Client: The target is a flavin reductase from Microvirga, possibly just one domain, and the binder is a nanobody.

Target sequence: MTTTDDFKKAMRHLAGGVAIIATEHEGRRAGLAATAVCSVSADPPTLLVCINSGASAHEPIRASGCFSVNLLASGQDSIARCFSGETGLKGEERFTVGKWAPLVTGAPVLQGALVSFDCRVTEITRMGTHSVFFGAVAGIASRSTTRPLIYAHGTYGTFSPEGAGLWW

Starting nanobody: QVQLVQSGGGLVQAGGSLRLSCAASVRDFEIFIMGWYRQAPGKQRELVADIYAGGYPYYADSGKGRFTISRDNAKNTVYLQMNRLKPEDTAVYYCHARLWGPRRYTAWGQGTQVTVSS

Where does it sit?

Consultant: The site spans the target's helical residues around R62, the strand from R120 to R126, and nearby stretches around E24 and T105. Numbering is sequential along each chain, with no antibody scheme. All structures and outcomes are computed, not measured: each effect comes from comparing predicted interfaces. Each mutant is built on and judged against the reference, the best design so far.

Client: What does D50Q do, in CDR2?

Consultant: It is predicted to bind far more weakly. The binder's D50 forms a salt bridge with the target's R62, and with glutamine no reliable pose emerges. A neutral amide can accept hydrogen bonds but cannot balance arginine's charge, which probably matters here.

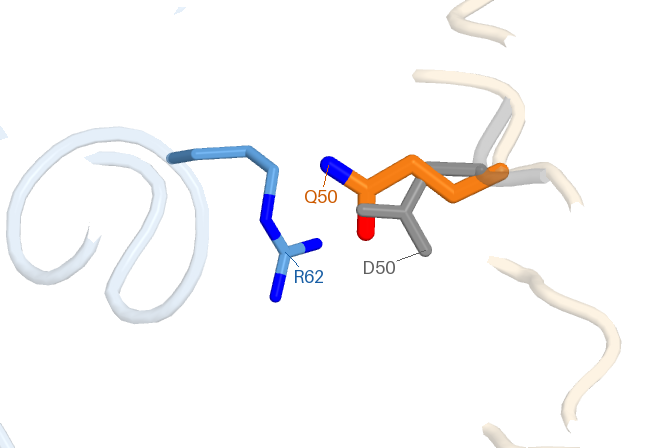
D50Q overlaid on the reference pose by target R62, with the old side chain gray, the new one orange and target residues blue. Dashes in these pictures mark polar contacts in a single prediction; the discussion ignores those that don't recur across predictions.

Client: And R98Q, in CDR3?

Consultant: This mutant scores far below the reference. The binder's R98 hydrogen-bonds to the backbone of target R62 and A63 and rests against A63. Glutamine removes a positive charge close to R62, yet the placement becomes uncertain, suggesting that arginine's reach and hydrogen bonds outweigh any repulsion.

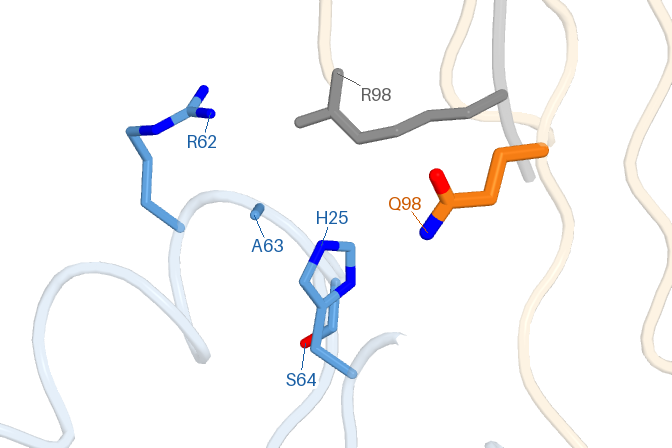
R98Q beside target H25, R62, A63 and S64.

Client: What about Y59I+R98Y?

Consultant: Predicted binding is much weaker, and the model cannot settle on a complex. The binder's Y59, in CDR2, only grazes target R126, so losing R98's backbone hydrogen bonds is the likelier cause, although the pair doesn't separate the two.

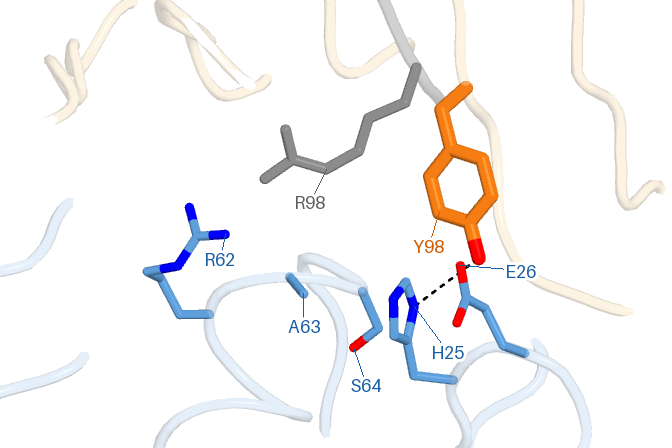
R98Y with target H25, E26, R62, A63 and S64.

Client: How does D50G+R103I fare?

Consultant: It scores below the reference, with no dependable pose. Two salt bridging side chains go at once: binder D50, paired with target R62, and CDR3's R103, paired with target E24. Neither glycine nor isoleucine can supply a charge, and either loss could contribute.

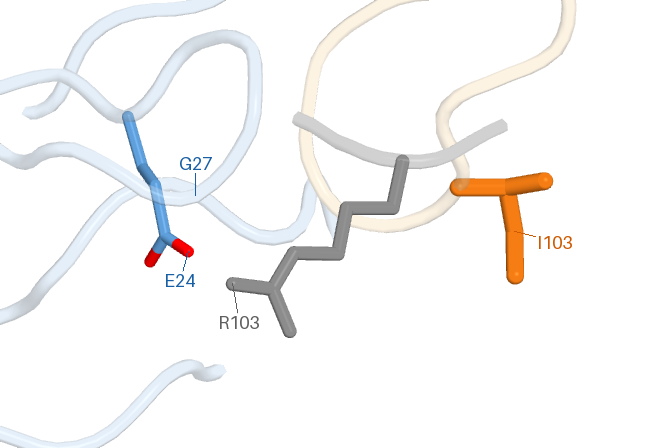
R103I overlaid on the reference pose near target E24 and G27.

Client: What happens with F32N+Y56S?

Consultant: This mutant is predicted to bind more tightly and becomes the reference. The binder's position 32, in CDR1, has no steady contact before or after. In CDR2, Y56 lies against target T122 and E123, while serine keeps the E123 contact and hydrogen-bonds to the I124 backbone.

The pose also shifts. Binder G54 gains a backbone hydrogen bond with target T122, Y52 a hydrogen bond to target R62, and I33 contact with target G65. Binder L47, Y58 and D61 lose their contacts with target R62, I124 and R126, respectively. A smaller residue may let CDR2 approach the strand, but neither mutation can take the credit alone.

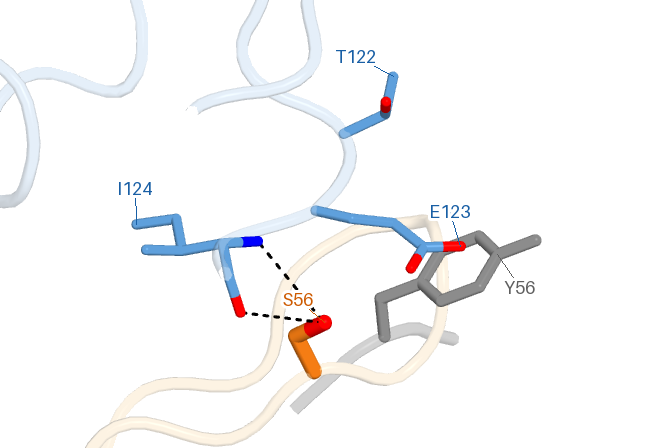
Y56S alongside target T122, E123 and I124.

Client: And Y52R+Y58W, both in CDR2?

Consultant: The pair falls far below the reference and yields no convincing placement. The binder's Y52 hydrogen-bonds to target R62 and covers V121 and I124, while binder Y58 leans on R62. Arginine brings a like charge near R62 and tryptophan adds bulk, so either might disturb this cluster.

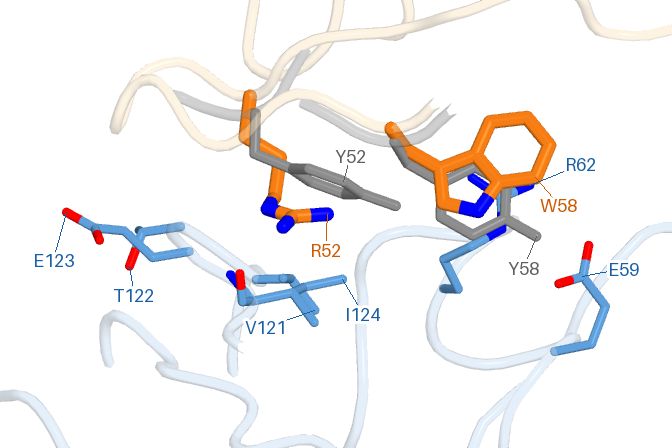
Y52R+Y58W overlaid on the reference pose with target E59, R62 and V121 to I124.

Client: What about D50E+Y58I?

Consultant: Much weaker binding is predicted, and the pose is unresolved. Glutamate keeps the charge that binder D50 offers target R62 but holds it farther out, while isoleucine removes the flat ring lying against that arginine. Keeping the charge is evidently not enough in this pair.

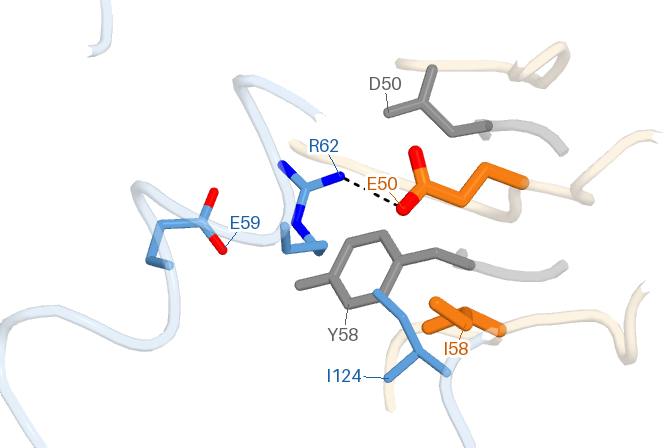
D50E+Y58I near target E59, R62 and I124.

Client: What does G54N do, in CDR2?

Consultant: It scores above the reference and is carried forward. The binder's G54 makes a backbone-to-backbone hydrogen bond with target T122, and asparagine also bonds to that backbone. Elsewhere, binder E30 gains a salt bridge with target R120, while framework Y37 hydrogen-bonds to target R62 and L47 touches it again.

Binder R98 no longer sits close to R62's like charge, though binder I33 loses target G65 and Y52 loses one hydrogen bond to R62. The benefit seems to come from this wider resettling.

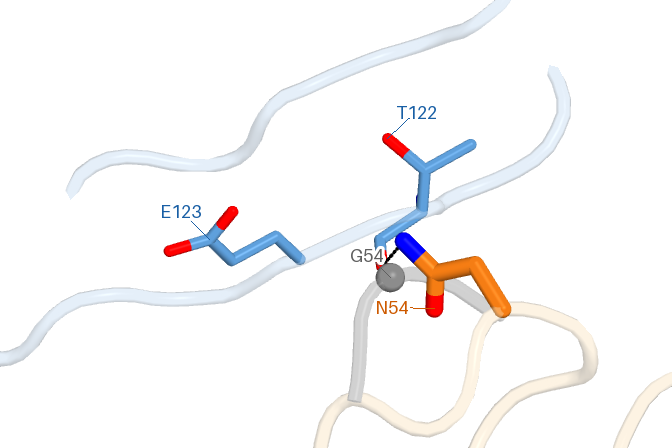
G54N next to target T122 and E123.

Client: And Y58F?

Consultant: It is predicted to bind more weakly. The binder's Y58 now lies against target R62, I124 and R126, and phenylalanine keeps all three and adds target H58. The contacts don't explain the drop, though the hydroxyl may suit these charged surroundings.

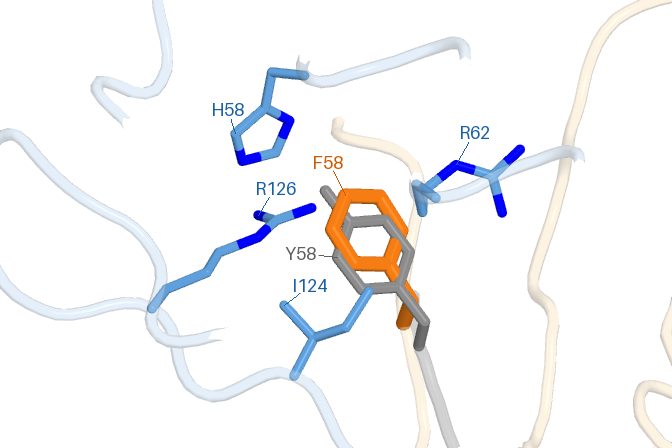
Y58F among target H58, R62, I124 and R126.

Client: How about Y52R+W100L?

Consultant: That mutant ranks below the reference. Arginine at binder position 52 touches target V121 and T122 but loses tyrosine's I124 contact and its hydrogen bond to the R62 backbone. In CDR3, leucine keeps tryptophan's contacts with target C66 and R120 but not T105.

Binder G101 gains a backbone hydrogen bond with target T105, while binder E30 loses its bridge to target R120 and S56 leaves target E123. Both lost rings may contribute.

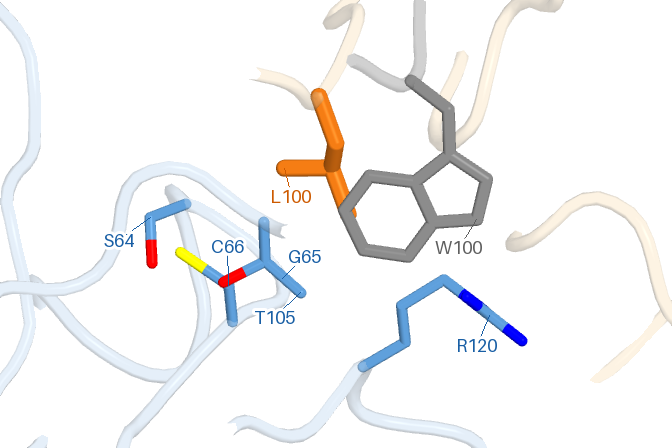
W100L with target S64, G65, C66, T105 and R120.

Client: What comes of S56A+Y59D?

Consultant: It scores about level with the reference, which stays. Alanine at binder position 56 touches target E123 as serine does. Binder position 59 hydrogen-bonds to target R126 through its own backbone, which aspartate can do as well as tyrosine.

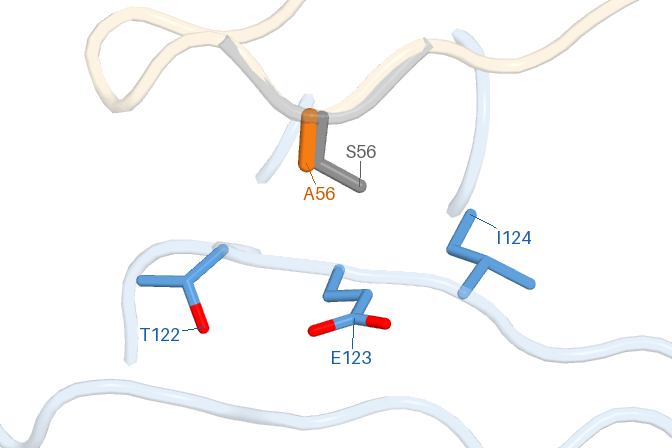
S56A beside target T122, E123 and I124.

Client: And N32L+W100E?

Consultant: The prediction is for far weaker binding, without a trustworthy pose. The binder's N32 only brushes target S64, G65 and V121, whereas binder W100 rests on C66, T105 and R120. Glutamate might seem a partner for R120, but it probably cannot replace the ring's broad surface. Leucine's share is unknown.

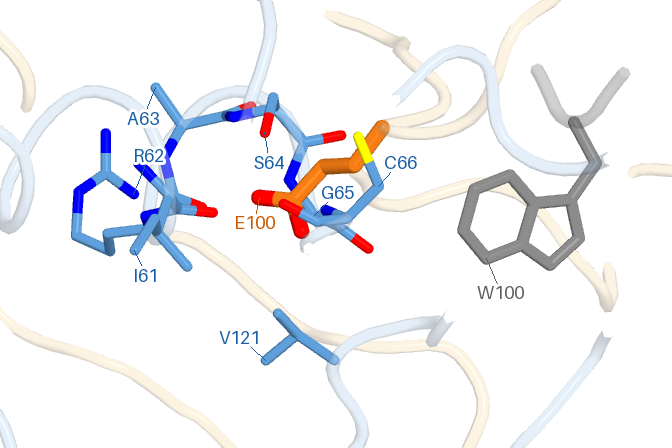
W100E overlaid on the reference pose with target I61 to C66 and V121.

Client: What does S56A do alone?

Consultant: Predicted binding is essentially unchanged, so serine stays. Both residues touch target E123, suggesting that the binder's hydroxyl here is dispensable and that Y59D has little effect in the earlier pair.

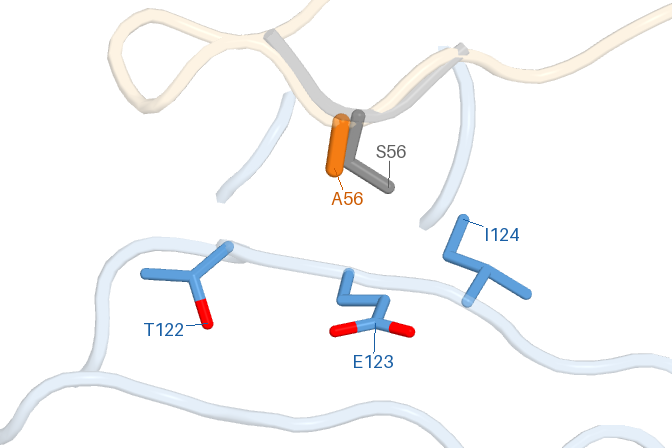
S56A on its own, with target T122, E123 and I124.

Client: What about Y58H+R98K?

Consultant: It scores far below the reference, and its placement is unclear. The binder's R98 at this stage rests on target S64 and hydrogen-bonds to its backbone. Lysine keeps the charge but lacks arginine's flat, branched hydrogen-bonding head. Histidine offers a smaller ring than binder Y58 to target R62, I124 and R126. Either could be responsible.

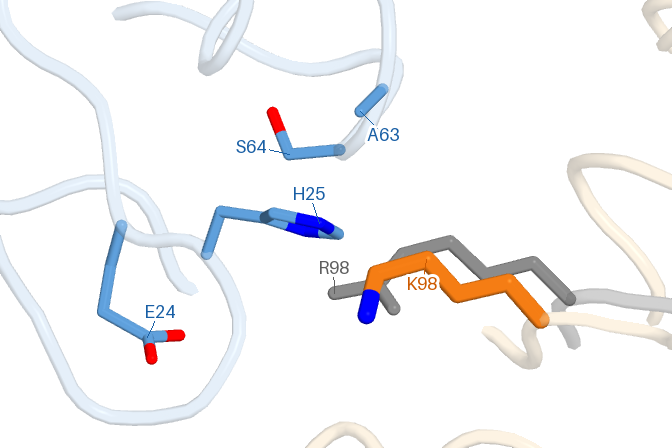
R98K near target E24, H25, A63 and S64.

Client: And D50G by itself?

Consultant: It is predicted to bind far more weakly, with no stable placement found. Glycine removes the binder's salt bridge to target R62 and probably leaves a gap. Together with D50Q, this points to aspartate as an anchor.

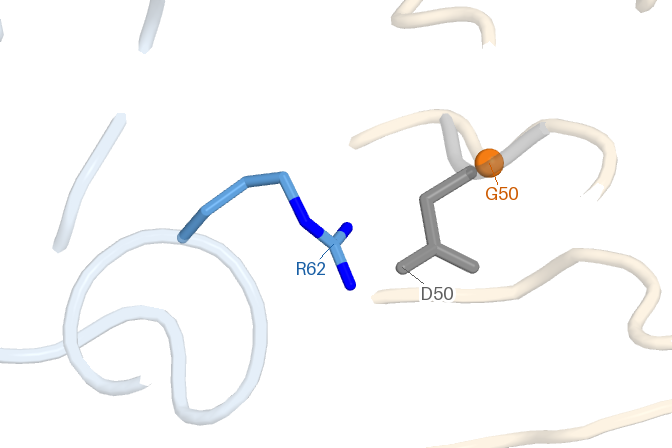
D50G overlaid on the reference pose by target R62.

Client: How does W100F+Y105K do, in CDR3?

Consultant: This pair is predicted to bind more tightly and becomes the reference. Phenylalanine at binder position 100 keeps tryptophan's contacts with target T105 and R120 and trades C66 for V104. Binder position 105 has no steady contact as either residue.

Binder N32 gains a hydrogen bond to target R120 and I33 settles against target S64 and G65, while binder S56 leaves target E123. The compact ring may fit better, but an indirect effect of the lysine cannot be excluded.

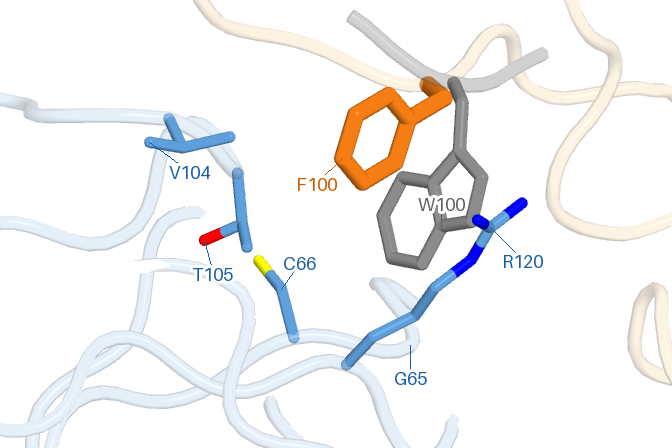
W100F with target G65, C66, V104, T105 and R120.

Client: What does F100Y do?

Consultant: It scores below the reference. Tyrosine keeps contact with target R120 but loses V104 and T105, and binder E30 and N32 both lose their bonds to R120. The hydroxyl at the ring's tip seems poorly accommodated, displacing the ring and unsettling CDR1.

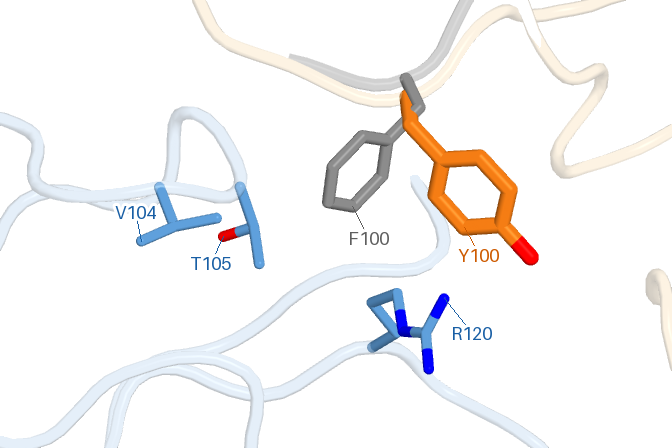
F100Y beside target V104, T105 and R120.

Client: And Y52W+F100R?

Consultant: Far weaker binding is predicted, and no credible complex forms. Tryptophan lacks the hydroxyl of binder Y52 and may crowd its place between target R62, V121 and I124. Arginine replaces the binder's nonpolar F100 with a positive charge beside target R120. Their separate effects are unknown.

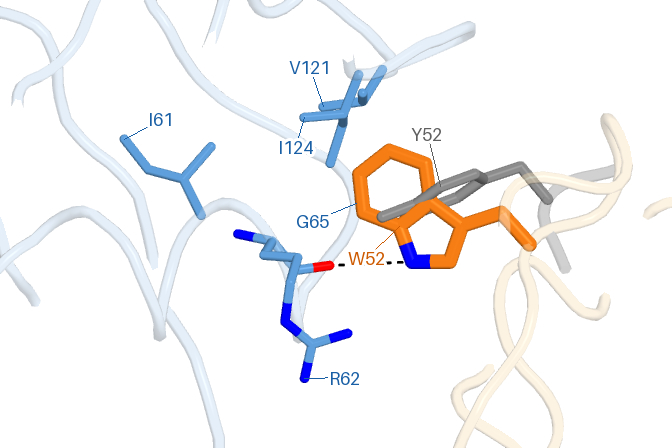
Y52W with target I61, R62, G65, V121 and I124.

Client: Which design is best overall?

Consultant: The one carrying F32N+G54N+Y56S+W100F+Y105K. It scores far above the start and its predicted interface is confident, though real binding is unknown.

Its sequence: QVQLVQSGGGLVQAGGSLRLSCAASVRDFEINIMGWYRQAPGKQRELVADIYANGSPYYADSGKGRFTISRDNAKNTVYLQMNRLKPEDTAVYYCHARLFGPRRKTAWGQGTQVTVSS

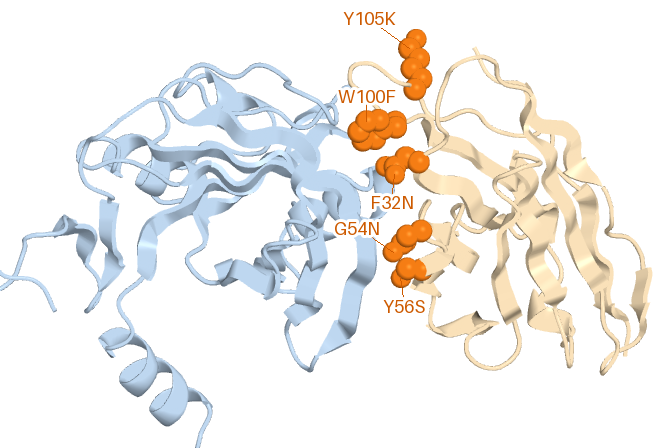
The final complex, with the target pale blue, the binder pale orange and side chains that differ from the start as orange spheres.

Client: So what does this target want from a binder?

Consultant: The predictions favor surrounding target R62 with binder D50 for charge, Y37 and Y52 for hydrogen bonds, and L47 and Y58 for packing. The two CDR2 tyrosines also cover the target's strand around I124. Along that strand's backbone, they favor asparagine at binder position 54 and a small residue at 56, while 59 appears tolerant because it bonds through its backbone.

In CDR3 they favor R98, which in this design forms a salt bridge with target E24, hydrogen-bonds to H25 and rests on S64. Binder position 100 does best as phenylalanine against target V104, T105 and R120, with binder E30 and N32 supplying polar partners for R120.

They argue against removing the binder's charge at 50, replacing R98, dropping the hydroxyl at 58 or adding one to F100. Replacing binder Y52 or putting a charge at 100 also looks unfavorable, although that evidence comes only from paired mutations.